User: Which surface of the flowering-plant meiotic recombination protein DMC1 homolog does this 91-residue minibinder cover?

Target: MMASLKAEETSQMQLVEREENDEDEDLFEMIDKLIAQGINAGDVKKLQEAGIHTCNGLMMHTKKNLTGIKGLSEAKVDKICEAAEKIVNFGYMTGSDALIKRKSVVKITTGCQALDDLLGGGIETSAITEAFGEFRSGKTQLAHTLCVTTQLPTNMKGGNGKVAYIDTEGTFRPDRIVPIAERFGMDPGAVLDNIIYARAYTYEHQYNLLLGLAAKMSEEPFRILIVDSIIALFRVDFTGRGELADRQQKLAQMLSRLIKIAEEFNVAVYMTNQVIADPGGGMFISDPKKPAGGHVLAHAATIRLLFRKGKGDTRVCKVYDAPNLAEAEASFQITQGGIADAKD

Starting binder: SKSEEIERLIRELQRAIRRAAGVSDEPADQERASAKVLARARRLHDAGMSAREAKFLVAAASLKLGVSDALFDLLMEEFDRQFGRDLRREQ

Reply: Its first helix lies along an acidic stretch that includes target Asp24 and Asp26, beside the hydrophobic Leu27, Phe28 and Met30. A loop and the third helix cover target Gly51 to Met60, and the third and fourth helices reach target Phe184. Every structure and binding effect here is computed by a model that predicts and rates interfaces, and none is measured. Each candidate is built on, and compared with, the best design so far, called the template.

User: What does p.Asp69Gln do?

Reply: Binder Asp69, in the fourth helix, hydrogen-bonds to the backbone of target Gln113 and sits close to target Asp341. The replacement is predicted to boost binding and enters the template. Gln69 has no stable partner, so the gain may come from removing repulsion between two acids.

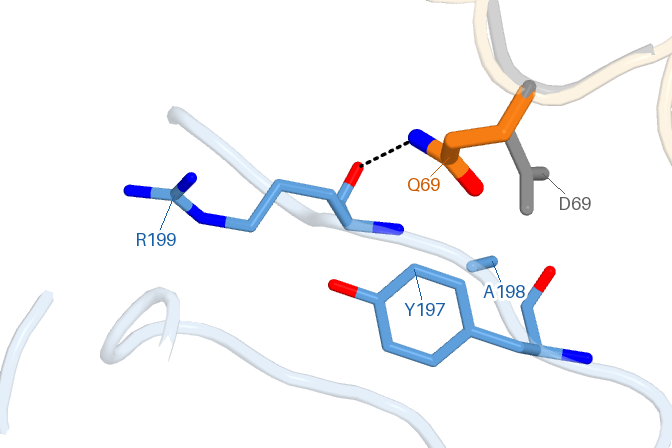
p.Asp69Gln, with the old side chain gray, the new one orange, and target Tyr197, Ala198 and Arg199 blue. Only one of the repeated predictions is pictured each time, with dashes for its possible hydrogen bonds; the text counts only contacts that most of the models share.

User: What about p.Lys55Arg, p.Leu63Gln and p.Asp73Tyr together?

Reply: In the updated template, binder Lys55 grazes target Asn208, while binder Leu63 and Asp73 make no lasting contact. This candidate scores above the template and succeeds it. The binder repositions, and its Arg55 forms a salt bridge with target Glu219. Its Gln63 hydrogen-bonds to target Phe222 and Asn266, and its Tyr73 rests on target Glu220 and Pro221. Engaging this patch probably helps, though no replacement can be credited alone.

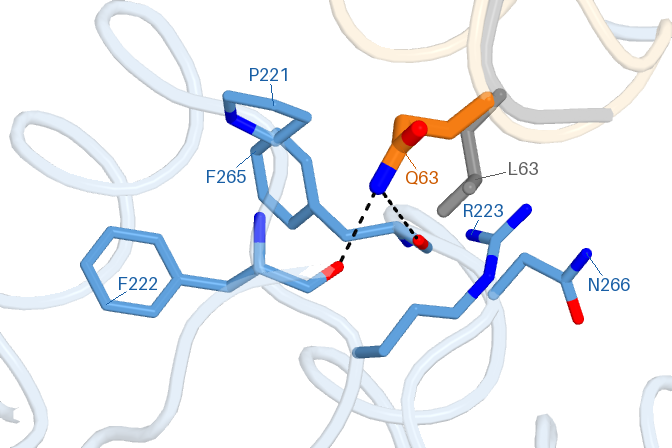
p.Leu63Gln, with target Pro221, Phe222, Phe265 and Asn266.

User: How do p.Gln14Glu and p.Arg52Lys fare?

Reply: Binder Gln14 hydrogen-bonds to the backbone of target Glu25 and Leu27, and binder Arg52 leans on target His61. The pair is predicted to bind far worse. Lys52 touches target Met60 and His61, while Glu14 loses the bond to target Glu25 and lies near target Asp26. Trading a hydrogen-bond donor for a negative charge beside an acidic loop is a plausible cause.

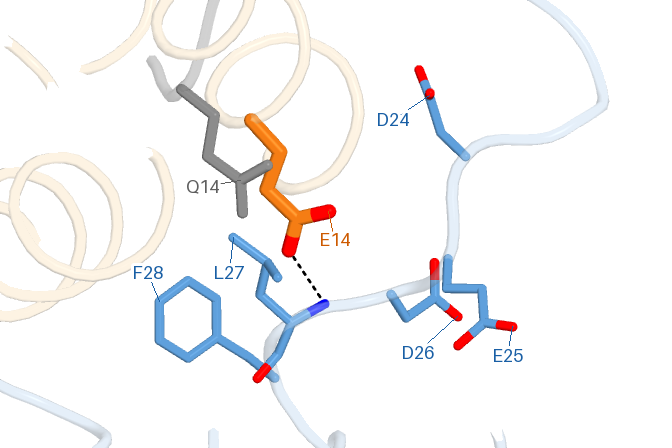
p.Gln14Glu, with target Asp24 through Phe28.

User: And p.Arg18Ala with p.Phe56Thr?

Reply: Binder Arg18 pairs with target Glu25. Binder Phe56, in the third helix, nestles among target residues including Phe28, Met59, Met60 and Phe265. This candidate is far less likely to bind, by the model. Ala18 has no partner and Thr56 keeps only target Met60, so an emptied hydrophobic pocket and a lost salt bridge may both contribute.

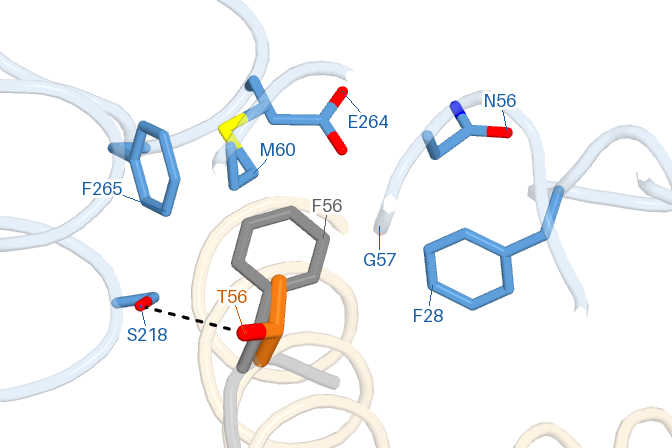
p.Phe56Thr, with target Phe28, Asn56, Met60 and Phe265.

User: What happens with p.Ser50Tyr alone?

Reply: Binder Ser50, in a loop, hydrogen-bonds to target Gly51 through both backbone and side chain. The candidate scores far below the template. Tyr50 keeps the backbone pairing, but its side chain bonds to target Ala50 instead. This close approach seems to suit a small hydroxyl better than a bulky ring.

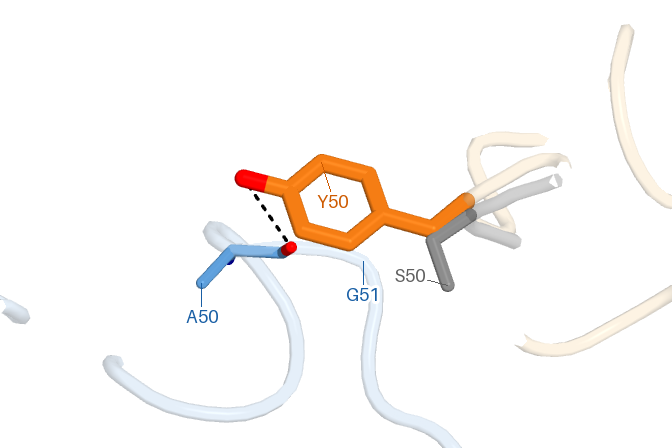
p.Ser50Tyr, with target Ala50 and Gly51.

User: What of p.Ile6Leu and p.Phe72Met?

Reply: Binder Ile6 touches target Met30 and His53, and binder Phe72 lies against target Glu220 and Pro221. The pair is predicted to diminish binding sharply. Leu6 retains only target His53, and Met72 only target Pro221. Both remain hydrophobic, which suggests that shape matters at one or both sites.

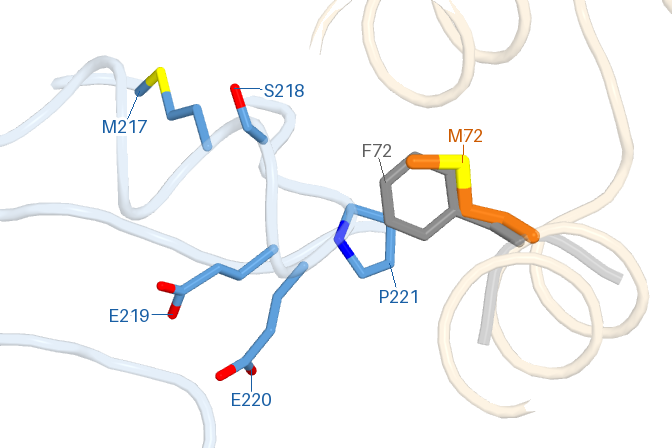
p.Phe72Met, with target Met217 through Pro221.

User: How about p.Gly48Asp, p.Glu53Asp and p.Gln69Lys?

Reply: Binder Gly48 skims the target. Binder Glu53 hydrogen-bonds to the backbone of target His53 and Thr54 and to that threonine's side chain, while binder Gln69 now bonds to the backbone of target Asn160. The candidate is predicted to bind much worse. Asp48 makes a backbone bond to target His53, but Asp53 turns to target His61, and Lys69 keeps only its contact with target Pro221. The shorter acid probably cannot reach glutamate's partners, though the other replacements may share the cost.

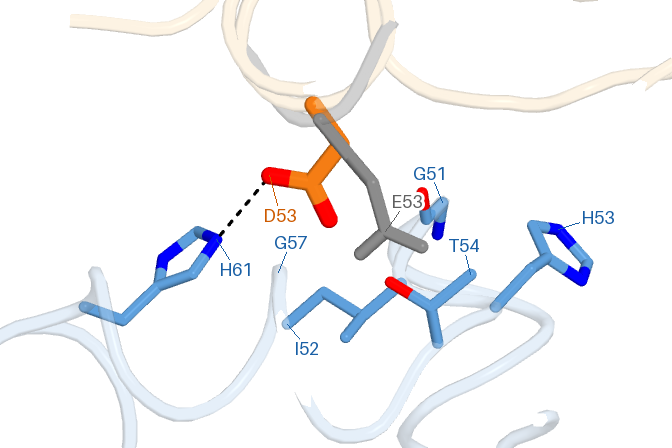
p.Glu53Asp, with target Ile52, His53, Thr54 and His61.

User: What do p.Glu53Val, p.Gln63His and p.Met76Leu do?

Reply: Binder Glu53 holds those same bonds, binder Gln63 bonds to the backbone of target Phe222, and binder Met76 touches target Ser218. This set scores far below the template. Val53 hardly reaches the target, His63 bonds instead to the backbone of target Met217 and Phe265, and Leu76 meets target Glu219. Losing the glutamate's network is again a likely contributor.

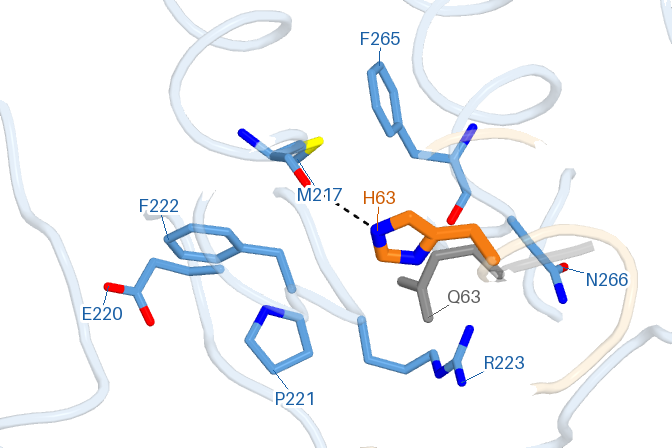
p.Gln63His, with target Met217, Pro221, Phe222 and Phe265.

User: And p.Gln14Met, p.Leu57Val and p.Ala59Gly?

Reply: Binder Gln14 bonds to the backbone of the target's acidic loop, binder Leu57 contacts target Phe28, and binder Ala59 contacts target Ser218. By the model, the candidate is much less likely to bind. Met14 stays against target Leu27 and Phe28 without hydrogen bonds, Val57 still meets target Phe28, and Gly59 nearly loses contact. Besides the missing bonds, valine and glycine may weaken the third helix.

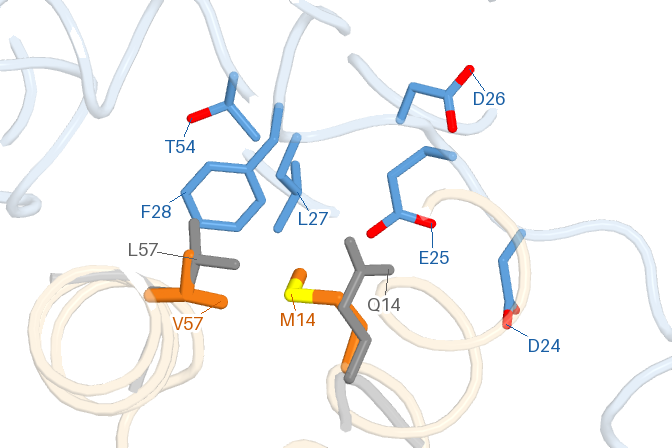
p.Gln14Met and p.Leu57Val, with target Glu25, Leu27, Phe28 and Thr54.

User: What follows from p.Glu7Arg with p.Tyr73Arg?

Reply: Binder Glu7 touches target Met30 near the like-charged target Asp26, and binder Tyr73 covers target Glu220 and Pro221. The pair is predicted to bind worse. Arg7 gains a salt bridge to target Asp26, but Arg73 only brushes target Pro221. The lost ring packing may outweigh the improved charge match.

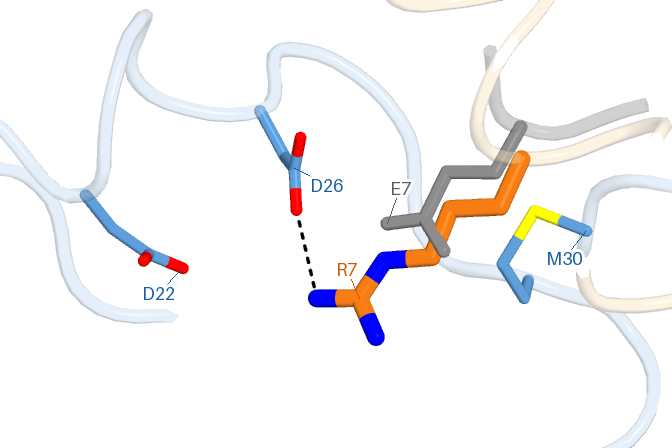
p.Glu7Arg, with target Asp22, Asp26 and Met30.

User: How does p.Ile10Leu fare?

Reply: Binder Ile10 lightly contacts target Phe28, Met30 and Thr54. The replacement is predicted to diminish binding greatly. Leu10 settles against target Phe28, while binder Arg15 loses its salt bridge to target Asp24. The contacts do not readily explain so large a drop, although moving the side chain's branch point may disturb how the helix sits.

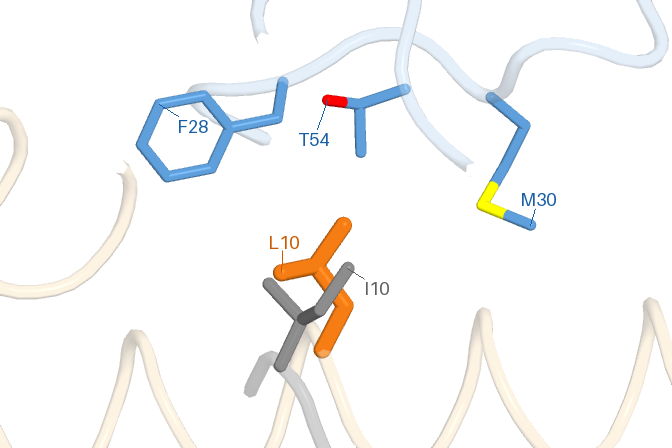
p.Ile10Leu, with target Phe28, Met30 and Thr54.

User: What about p.Met49Leu and p.Gln63Trp?

Reply: Binder Met49 rests on target His53, and binder Gln63 engages target Phe222, Phe265 and Asn266. The candidate scores far below the template. The binder moves, with Leu49 still on target His53 and Trp63 touching only target Asn266, without hydrogen bonds. Tryptophan may be too bulky for glutamine's niche.

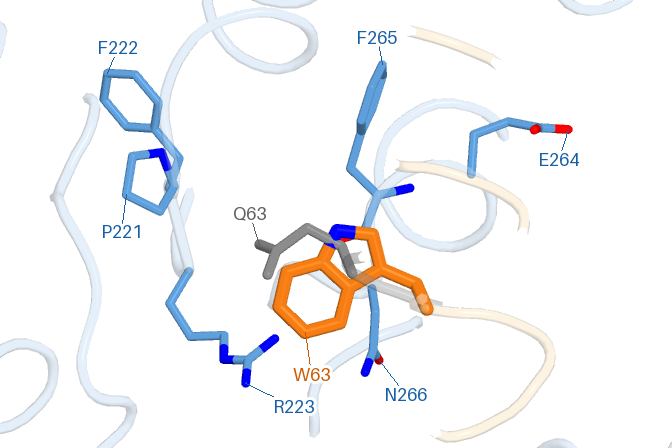
p.Gln63Trp, with target Phe222, Phe265 and Asn266.

User: And p.Gln63Met, p.Lys64Arg and p.Tyr73Asn?

Reply: Binder Gln63 and Tyr73 hold the patch around target Pro221 and Phe222. Binder Lys64 links the backbone of target Leu27 with the charge of target Glu264. This candidate is less likely to bind, by the model. In an altered pose, Met63 and Asn73 lack stable partners, and Arg64 merely touches target Leu27. The penalty may be spread over all three sites.

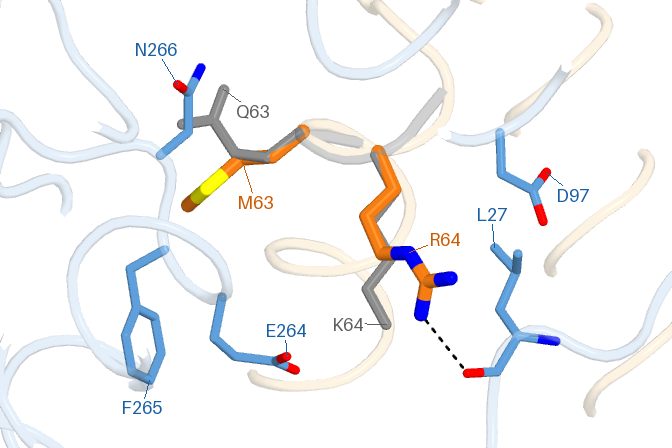
p.Lys64Arg and p.Gln63Met, with target Leu27, Glu264, Phe265 and Asn266.

User: What do p.Ile10Val and p.Met76Arg do?

Reply: Binder Ile10 makes only glancing contacts, and binder Met76 lies on target Ser218. The pair is predicted to bind better and joins the template. Val10 fits against target Met30, while Arg76 lies along target Glu219 and hydrogen-bonds to its backbone. Valine keeps the beta branching that leucine lacks, and arginine plausibly suits this acidic patch, but their contributions cannot be separated.

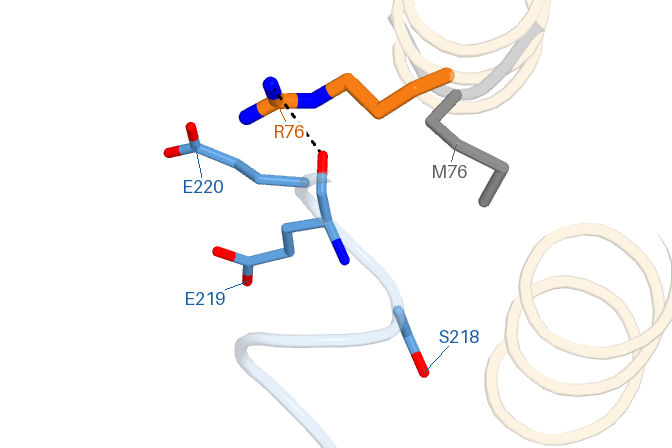
p.Met76Arg, with target Ser218, Glu219 and Glu220.

User: How about p.Met49Gln, p.Arg55Gly and p.Leu57Tyr?

Reply: Binder Met49 touches target His53, binder Arg55 pairs with target Glu219, and binder Leu57 sits against target Phe28 and Thr54. The candidate scores far below the template. The model cannot place it reliably, so its contacts are unknown. A lost salt bridge, a loosened helix and crowding by tyrosine are all possible causes.

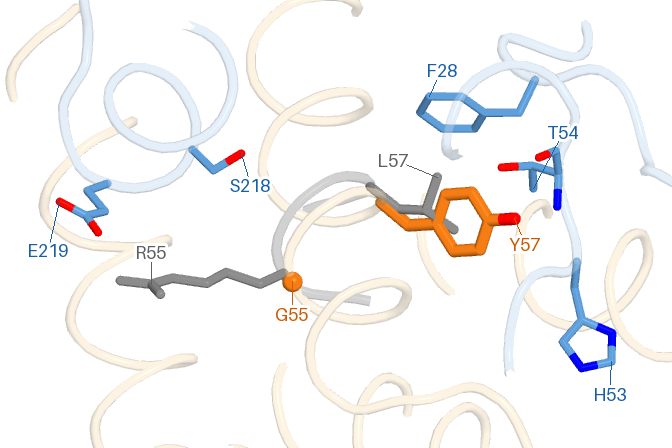
p.Leu57Tyr and p.Arg55Gly laid onto the template's pose, with target Phe28, Thr54 and Glu219.

User: What does p.Phe56Tyr do?

Reply: Binder Phe56 is surrounded by target Asn56, Gly57, Met59, Met60 and Phe265. The replacement is predicted to diminish binding greatly. Tyr56 gains a hydrogen bond to the backbone of target Asn56 but loses target Met59, and binder Gln63 and Lys64 each lose a hydrogen bond. Accommodating the hydroxyl may nudge the helix away from its other partners.

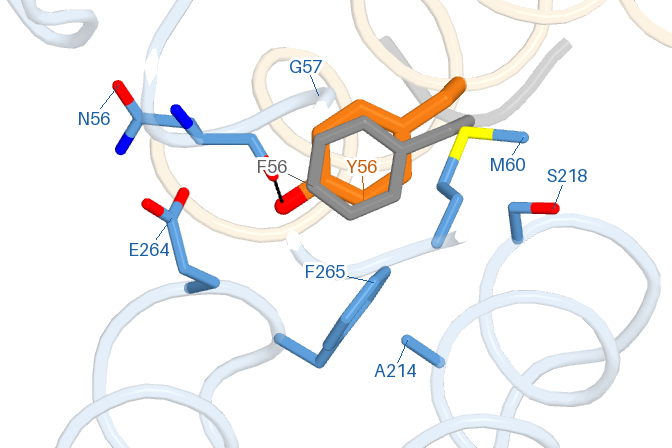
p.Phe56Tyr, with target Asn56, Gly57, Met60 and Phe265.

User: Which design comes out best overall?

Reply: It carries p.Ile10Val, p.Lys55Arg, p.Leu63Gln, p.Asp69Gln, p.Asp73Tyr and p.Met76Arg. It scores far above the starting binder, and its interface is predicted with confidence.

Final binder: SKSEEIERLVRELQRAIRRAAGVSDEPADQERASAKVLARARRLHDAGMSAREARFLVAAASQKLGVSQALFYLLREEFDRQFGRDLRREQ

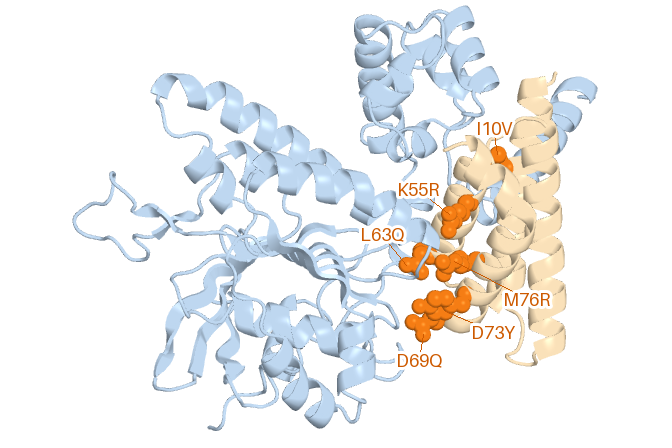
The whole final complex, with the target pale blue, the binder pale orange and side chains that differ from the start as orange spheres.

User: So what does this target want from a binder?

Reply: The predictions favor a closely fitted hydrophobic center, with binder Phe56 against target Met60 and Phe265, binder Leu57 on target Phe28, and a beta-branched residue at binder position 10. Around it they favor side chains that hydrogen-bond to the target's backbone: binder Gln14, a small Ser50, a full-length Glu53 and Gln63.

At the edges, they favor positive charges facing target acids, as with binder Arg11, Arg15, Arg18, Arg55, Lys64 and Arg76, and aromatic rings at binder positions 72 and 73 over target Pro221. Many of these preferences rest on grouped replacements or on contacts alone.

The clearest things to avoid on the binder, each isolated by a single replacement, are tyrosine at 50 or 56, leucine at 10 and, in the starting pose, aspartate at 69. Grouped replacements also argue against an acid at 14, a shorter side chain at 53 and hydrophobic residues at 63.